The target is a tetratricopeptide repeat-containing protein from Saccharopolyspora antimicrobica.

Target sequence: MQLEEVLASQLQTLGPRDPDTLATRHSLIFLRGLTGDADVAITELEELLTERIAVLGPASPVTLTTRHSLAFFRGQTGDVTGAVSELETVLAAQREIRGDRHPDTLATQQDLEYWRDLN

Starting binder sequence: EEEEEEELEELLEEAADEGSDDPDGPSLAYNFYLIVRQLKQQGNEELVRAFLRAFREVLRERRRRRRRRQ

Modelled complex:
């Protein structure tokens, strides 16, 4: 798979904390979590989340995207309460920064309703 | 560029369809979309295509696993 080769190149040329390197890491974690152990994906996403907060702050779009993935895998492992909590955090930030009618805010609200309906 | 957009739309529909009987489905489609969006900001079309192809294989594998359990 070429994604691992791209990541290796980005680590060498851009460094481990470059936003492009972090985005490629996110894509690999996501794919591996879907076909492998979701608990491992959660651990790696928590690490990625910490790095994205440090680089771009807690409310940046990519930080919030990381929380979306974290919510997904928490729900997949049966931690629906944890999934809901992550999405509530994202929704609050999106409402403050972009408003209630922004497409991303609406999509987060839809995902939150999805996980709430499973309980 | 146009082929990439068609592939993206097809994969979004497949991801949403994957979720019609799967509790993870709608969240899967949106998560996939967000990841593609952030990868596109790199301006590397080959990277985006690699991700799209990898995701398609993931959906095929998940569908095969679901059929075996049923």
């Amino acid at each position: 798979m070429q994604l691992e080769e791209v990541l290796a190149s980005q680590l060498q040329t851009l460094g481990p904390r470059d936003p492009d390197t972090l985005a490629t890491r996110h894509s690999l974690i996501f794919l591996r979590g879907l076909t492998g152990d979701a608990d491992v994906a959660i651990t790696e996403l928590e690490e990625l989340l910490t790095e994205r907060i440090a680089v771009l702050g807690p409310a940046s779009p990519v930080t919030l995207t990381t929380r979306h993935s974290l919510a997904f895998f928490r729900g997949q492992t049966g931690d629906v309460t944890g999934a809901v909590s992550e999405l509530e955090t994202v929704l609050a930030a999106q409402r403050e920064i972009r408003g209630d009618r922004h497409p991303d805010t609406l999509a987060t609200q839809q995902d939150l309703e999805y996980w709430r309906d499973l309980n | 560029e146009e082929e990439e957009e068609e592939e993206l739309e097809e994969l979004l529909e497949e991801a949403a369809d994957e979720g019609s009987d799967d509790p993870d489905g709608p969240s899967l489609a949106y998560n996939f979309y967000l990841i593609v969006r952030q990868l596109k900001q790199q301006g590397n079309e080959e990277l985006v295509r690699a991700f799209l192809r990898a995701f398609r294989e993931v959906l095929r594998e998940r569908r095969r696993r679901r059929r075996r359990r049923q």

All structures and binding effects here are computed estimates that experiments would have to confirm.

What happens when the binder's second helix takes Pro23His and Asp24Lys? Both original residues make backbone hydrogen bonds with target Tyr114, and Asp24 also rests against target Phe72 and Gln76. The variant is predicted to bind more tightly and becomes the current lead. His23 finds no steady partner, while Lys24 lies against target Tyr114 and Trp115. Lysine's long chain may suit these aromatic rings, though the edits are not tested separately.

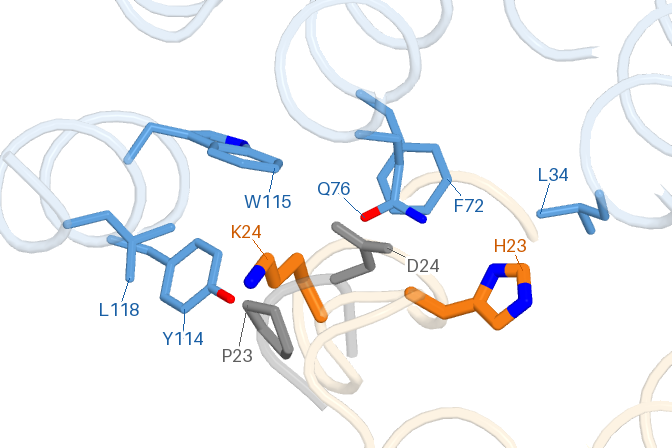
Asp24Lys and Pro23His near target Phe72, Tyr114 and Trp115, with old side chains in gray, new ones in orange and target residues in blue. Only one of the repeated predictions is pictured each time, with dashes for its possible hydrogen bonds; a bond that most other predictions lack is treated as absent in the text.

How do Ile35Val and Phe55His fare? Ile35 sits against target His26, Ser27 and Phe30, and Phe55, in the third helix, covers target Phe30, Leu31 and Leu34. The pair is computed to be strongly unfavorable. Val35 keeps the same partners, but His55 reaches only Leu31. A smaller, more polar ring probably covers this hydrophobic patch poorly.

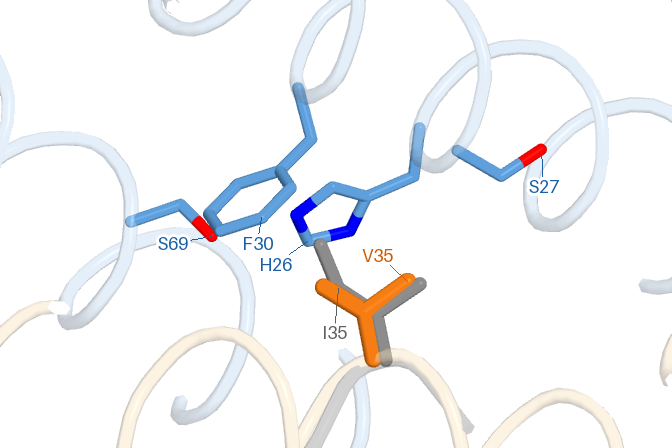
Ile35Val beside target His26, Ser27 and Phe30.

What about Phe51Lys with Val58Tyr? Phe51 contacts target Ser27 and Leu31, and Val58 meets target Leu34 and Thr35. This variant is predicted to bind much more weakly. Tyr58 retains valine's partners, whereas Lys51 hydrogen-bonds to the Ser27 backbone and lets go of Leu31. Nearby binder residues lose hydrophobic contacts too, suggesting that a charge here disturbs the surrounding packing.

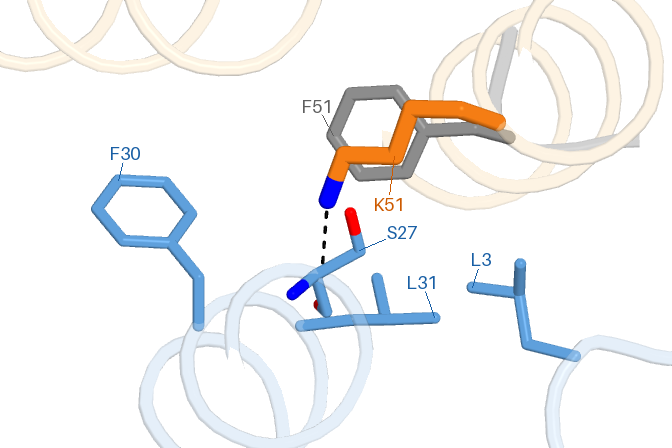
Phe51Lys among target Leu3, Ser27, Phe30 and Leu31.

What do Leu39Phe and Ala54Gln do? In the current lead, Leu39 touches target Ala23, and Ala54 touches target Leu31. The change is computed to be favorable, and both edits are carried forward. Phe39 spreads across target Ala23, Thr24 and Ser27. Gln54 reaches target Gln2 and Leu3, hydrogen-bonding to the Leu3 backbone and to Glu4. Either the broader ring or the new polar links could account for the gain.

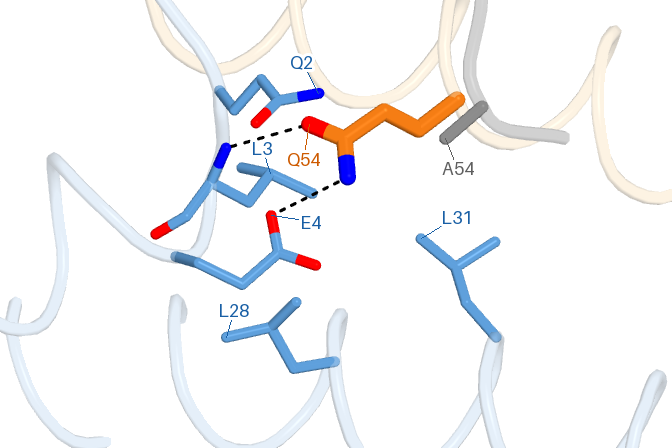
Ala54Gln with target Gln2, Leu3, Glu4 and Leu31.

Does combining Gln38Asp with Ala50Leu make a difference? Gln38 lies against target Ala23 and Val62 and hydrogen-bonds to target Arg52, while Ala50 touches target Leu3. Predicted binding is about the same, so neither edit is adopted here. The shorter Asp38 gives up Ala23 and Arg52 for a hydrogen bond to target Thr65, and Leu50 adds target Met1. Gains and losses may cancel.

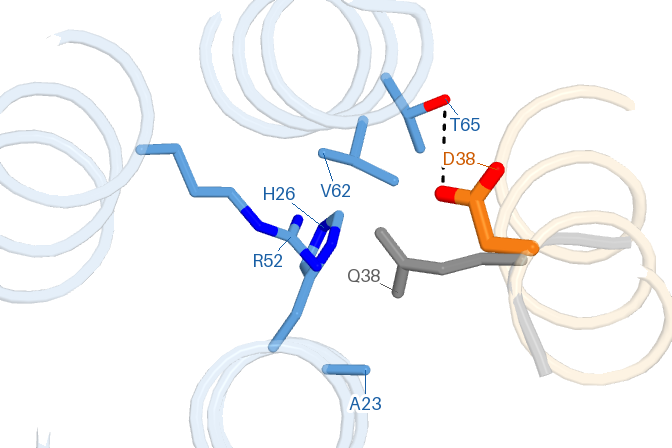
Gln38Asp near target Ala23, Arg52, Val62 and Thr65.

How does the interface respond to Leu28Tyr and Gln54His? Leu28 nestles among target Phe30, Leu34 and Phe72, and Gln54 holds its hydrogen bonds to target Leu3 and Glu4. The variant is predicted to bind more weakly. Tyr28 keeps leucine's neighbors, while His54 rests on target Leu3 and Leu31 without those bonds. Their loss is a plausible cost, although the bulkier tyrosine could also contribute.

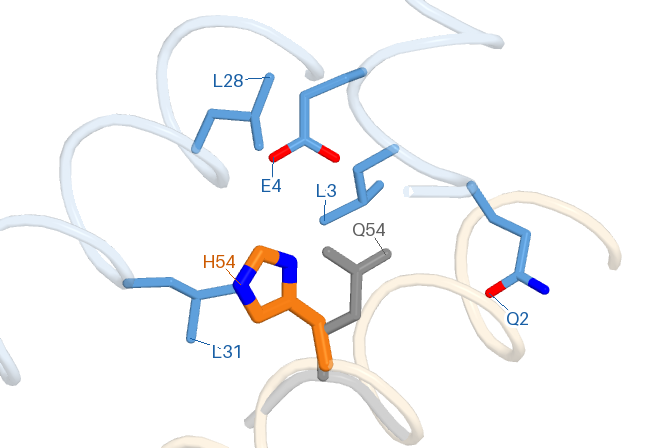
Gln54His beside target Gln2, Leu3, Glu4 and Leu31.

What comes of Asp22Glu and Lys24Arg? Asp22 has no steady target contact, and Lys24 now only grazes target Phe72, Gly75, Gln76 and Trp115. The computed effect is neutral, and the current lead stays. Glu22 remains unengaged, while Arg24 brushes the same residues plus target Leu118. Both edits preserve charge at loosely attached positions, which probably explains the indifference.

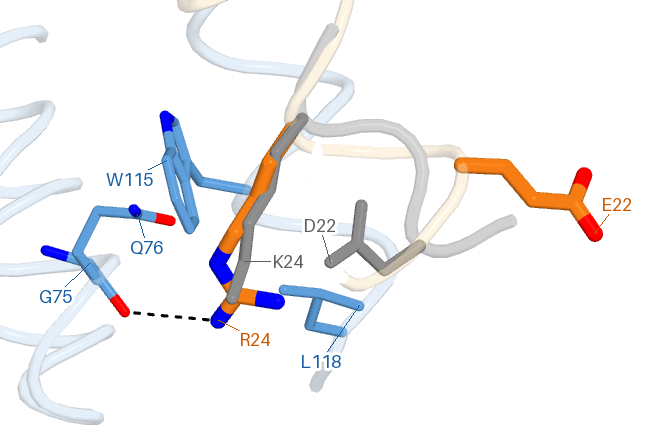
Lys24Arg and Asp22Glu near target Gly75, Gln76, Trp115 and Leu118.

And if Ala50Leu is paired with Pro26Arg? Ala50 touches target Leu3, and Pro26 has no stable partner in the current lead. This combination is predicted to bind more tightly and becomes the current lead. Leu50 again spans target Met1 and Leu3, while Arg26 only skims target Gln110. Nearby, binder Asp21 gains a hydrogen bond to target Tyr114, and binder His23 gains one to target Asp111. Replacing proline may let this end of the helix settle differently, but Leu50 could share the credit.

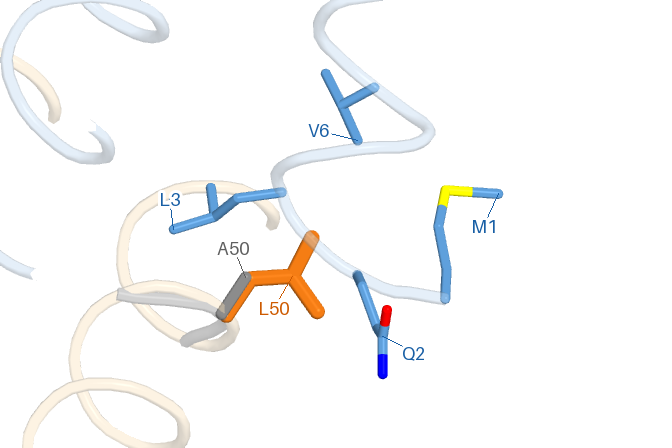
Ala50Leu with target Met1, Gln2, Leu3 and Val6.

Where do Asp21Trp and Leu28Tyr take the design? Asp21, in a loop, hydrogen-bonds to target Tyr114, and Leu28 contacts target Phe30, Leu34 and Phe72. Together the edits are computed to be highly unfavorable. Trp21 finds no lasting contact, and binder His23 loses target Asp111, so this polar edge seems to come loose. Tyr28 again keeps its neighbors, but its presence in both setbacks leaves it under suspicion.

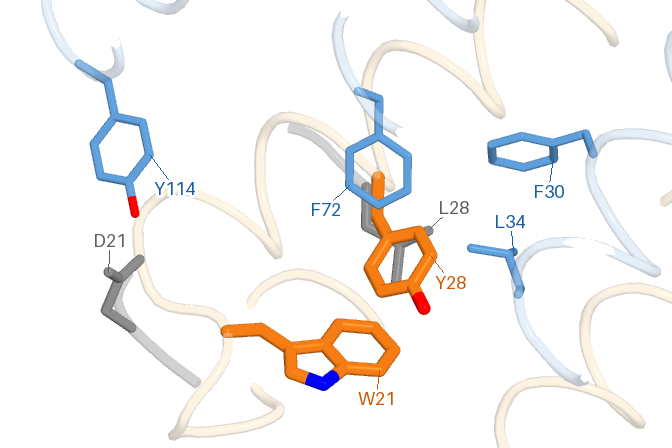
Leu28Tyr and Asp21Trp with target Phe30, Leu34, Phe72 and Tyr114.

What is the effect of Leu28Phe with Phe39Val? Leu28 occupies that same hydrophobic patch, and Phe39 covers target Ala23, Thr24 and Ser27. Predicted binding hardly changes, and the edits are set aside. Phe28 keeps target Leu34 and Phe72 but loses Phe30, while Val39 only brushes Ser27. New contacts from binder Gln42 and Glu61 may compensate. A large ring at position 39 appears dispensable, at least in this pairing.

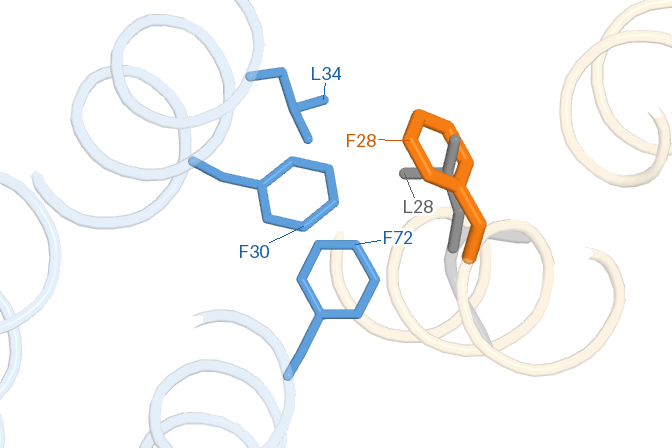
Leu28Phe among target Phe30, Leu34 and Phe72.

How do Phe51Ile and Arg62Ile play out? Phe51 now bridges target Leu3, Ser27 and Leu31, while Arg62 lies against target Leu34 and hydrogen-bonds to its backbone. The variant is predicted to bind far more weakly. Ile51 retains only Leu3, and Ile62 makes just a glancing contact with Leu34. Isoleucine probably cannot span the surface that the ring covers, and its side chain cannot replace arginine's hydrogen bond.

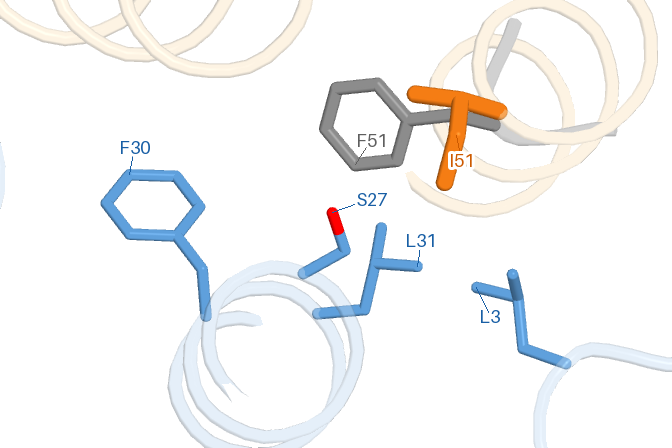
Phe51Ile near target Leu3, Ser27, Phe30 and Leu31.

What follows from Asp21Tyr and Phe51Met? Asp21 is bonded to target Tyr114, and Phe51 sits against target Leu3, Ser27 and Leu31. This pair is computed to be very unfavorable. Tyr21 has no steady partner, and Met51 keeps Ser27 and Leu31 but misses Leu3. Binder Gln54 also loses its bond to target Glu4. Every replacement of Phe51 has accompanied a large predicted loss, hinting that the ring's shape matters, though each came with another edit.

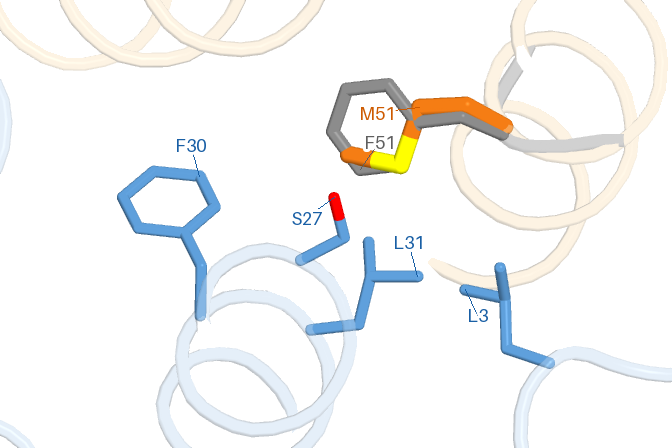
Phe51Met beside target Leu3, Ser27, Phe30 and Leu31.

What if the second helix takes Phe32Leu and Arg37Asn? Phe32 touches target Phe30, and Arg37 forms a salt bridge with target Asp104. Much weaker binding is predicted. Neither new residue holds a steady contact. Asparagine is short and uncharged, so the lost salt bridge is a likely cause, possibly along with the lost aromatic contact.

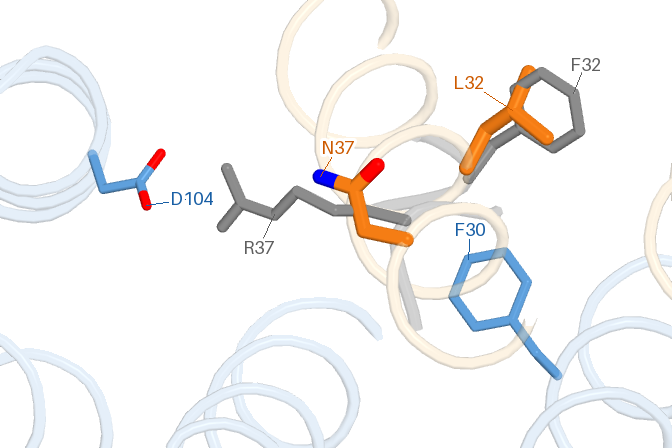
Phe32Leu and Arg37Asn with target Phe30 and Asp104.

Do Ser27Asp and Arg62Leu shift the balance? Binder Ser27 rests on target Phe72, and Arg62 hydrogen-bonds to the backbone of target Leu34. The computed outcome is essentially unchanged, so the current lead stands. Asp27 keeps Phe72 but sits near the like charge of target Asp111, and Leu62 only grazes Leu34. The contacts don't explain why this is tolerated. Still, it suggests that Arg62's bond is expendable and points toward position 51 as the trouble in the Phe51Ile variant.

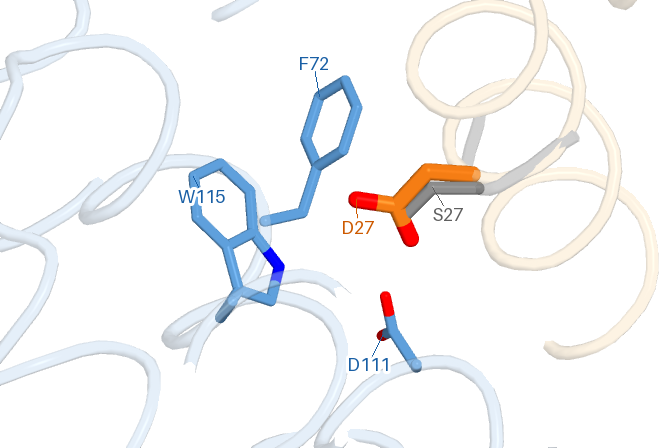
Ser27Asp near target Phe72, Asp111 and Trp115.

How about Phe32Ala with Arg53Glu? Phe32 meets target Phe30, and Arg53 hydrogen-bonds to the backbone of target Met1. The edits are computed to be unfavorable. Ala32 still touches Phe30, though with less surface to offer, and Glu53 makes no steady contact. Binder Gln54 also slips off target Gln2, so a looser hold on the start of the target chain may contribute.

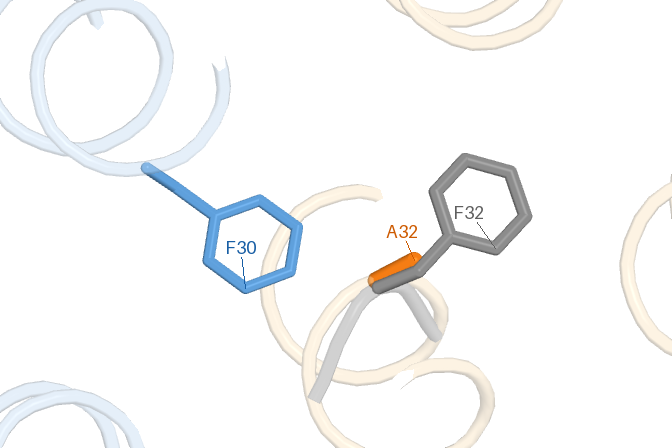
Phe32Ala beside target Phe30.

What happens with Phe55Met and Arg65His? Phe55 covers target Phe30, Leu31 and Leu34, while Arg65 contacts target Thr35 and hydrogen-bonds to its backbone. This variant is predicted to bind more weakly. Met55 only skims Leu31, and His65 has no steady partner. Like histidine earlier, methionine seems unable to cover the patch as phenylalanine does, though losing Arg65 may matter too.

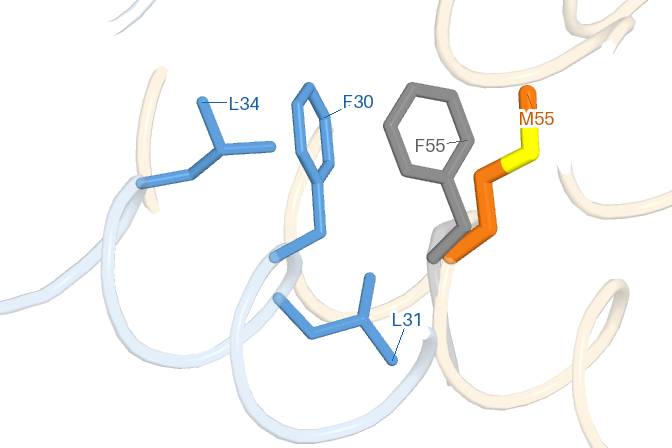
Phe55Met with target Phe30, Leu31 and Leu34.

What do Ile35Met and Arg53Ile bring? Ile35 lies against target His26, Ser27 and Phe30, and Arg53 bonds to the backbone of target Met1. The result is computed to be unfavorable. Met35 keeps the same partners, but Ile53 has no steady contact, and binder Gln38 loses its bond to target Arg52. Both variants lacking Arg53 fall behind, which suggests a role for it, although methionine may also fit less snugly.

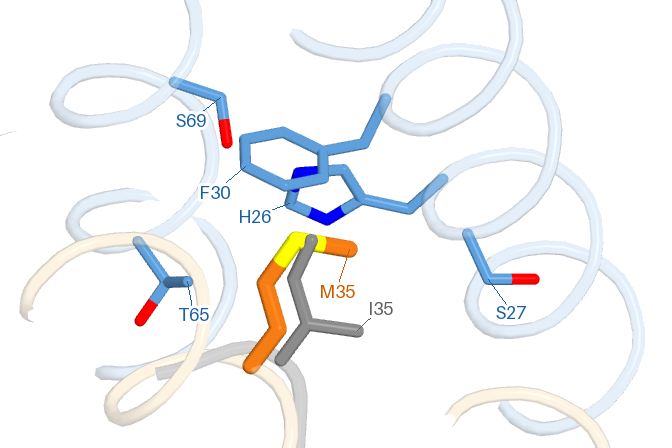
Ile35Met near target His26, Ser27 and Phe30.

The best design overall carries Pro23His, Asp24Lys, Pro26Arg, Leu39Phe, Ala50Leu and Ala54Gln. It is predicted to bind much more tightly than the starting design, with a confidently modelled interface.

Final binder sequence: EEEEEEELEELLEEAADEGSDDHKGRSLAYNFYLIVRQFKQQGNEELVRLFLRQFREVLRERRRRRRRRQ

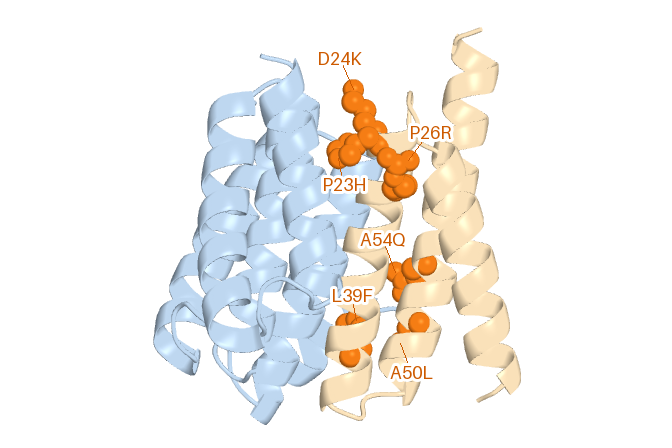
The final complex, with the target in pale blue, the binder in pale orange and side chains that differ from the start as orange spheres.

The predictions favor a hydrophobic center over target Phe30, Leu31, Leu34 and Phe72, extending to Leu3. On the binder, that means phenylalanine at 51 and 55 and probably 32, supported by Leu28, Ile35 and Val58. Binder Tyr30, Asn31 and Leu34 also contact the target around His68, but were never varied.

Around that center, the predictions favor polar side chains that reach specific partners: binder Asp21 to target Tyr114, His23 to Asp111, Arg37 to Asp104, Arg53 to the Met1 backbone, and Gln54 to Glu4 and the Leu3 backbone. Binder positions 22, 24, 27, 38, 39 and 62 look more forgiving. Since edits came in pairs, these assignments are inferences, but the predictions argue against replacing the central phenylalanines, putting large rings at 21 or tyrosine at 28, and removing the arginines at 37 and 53.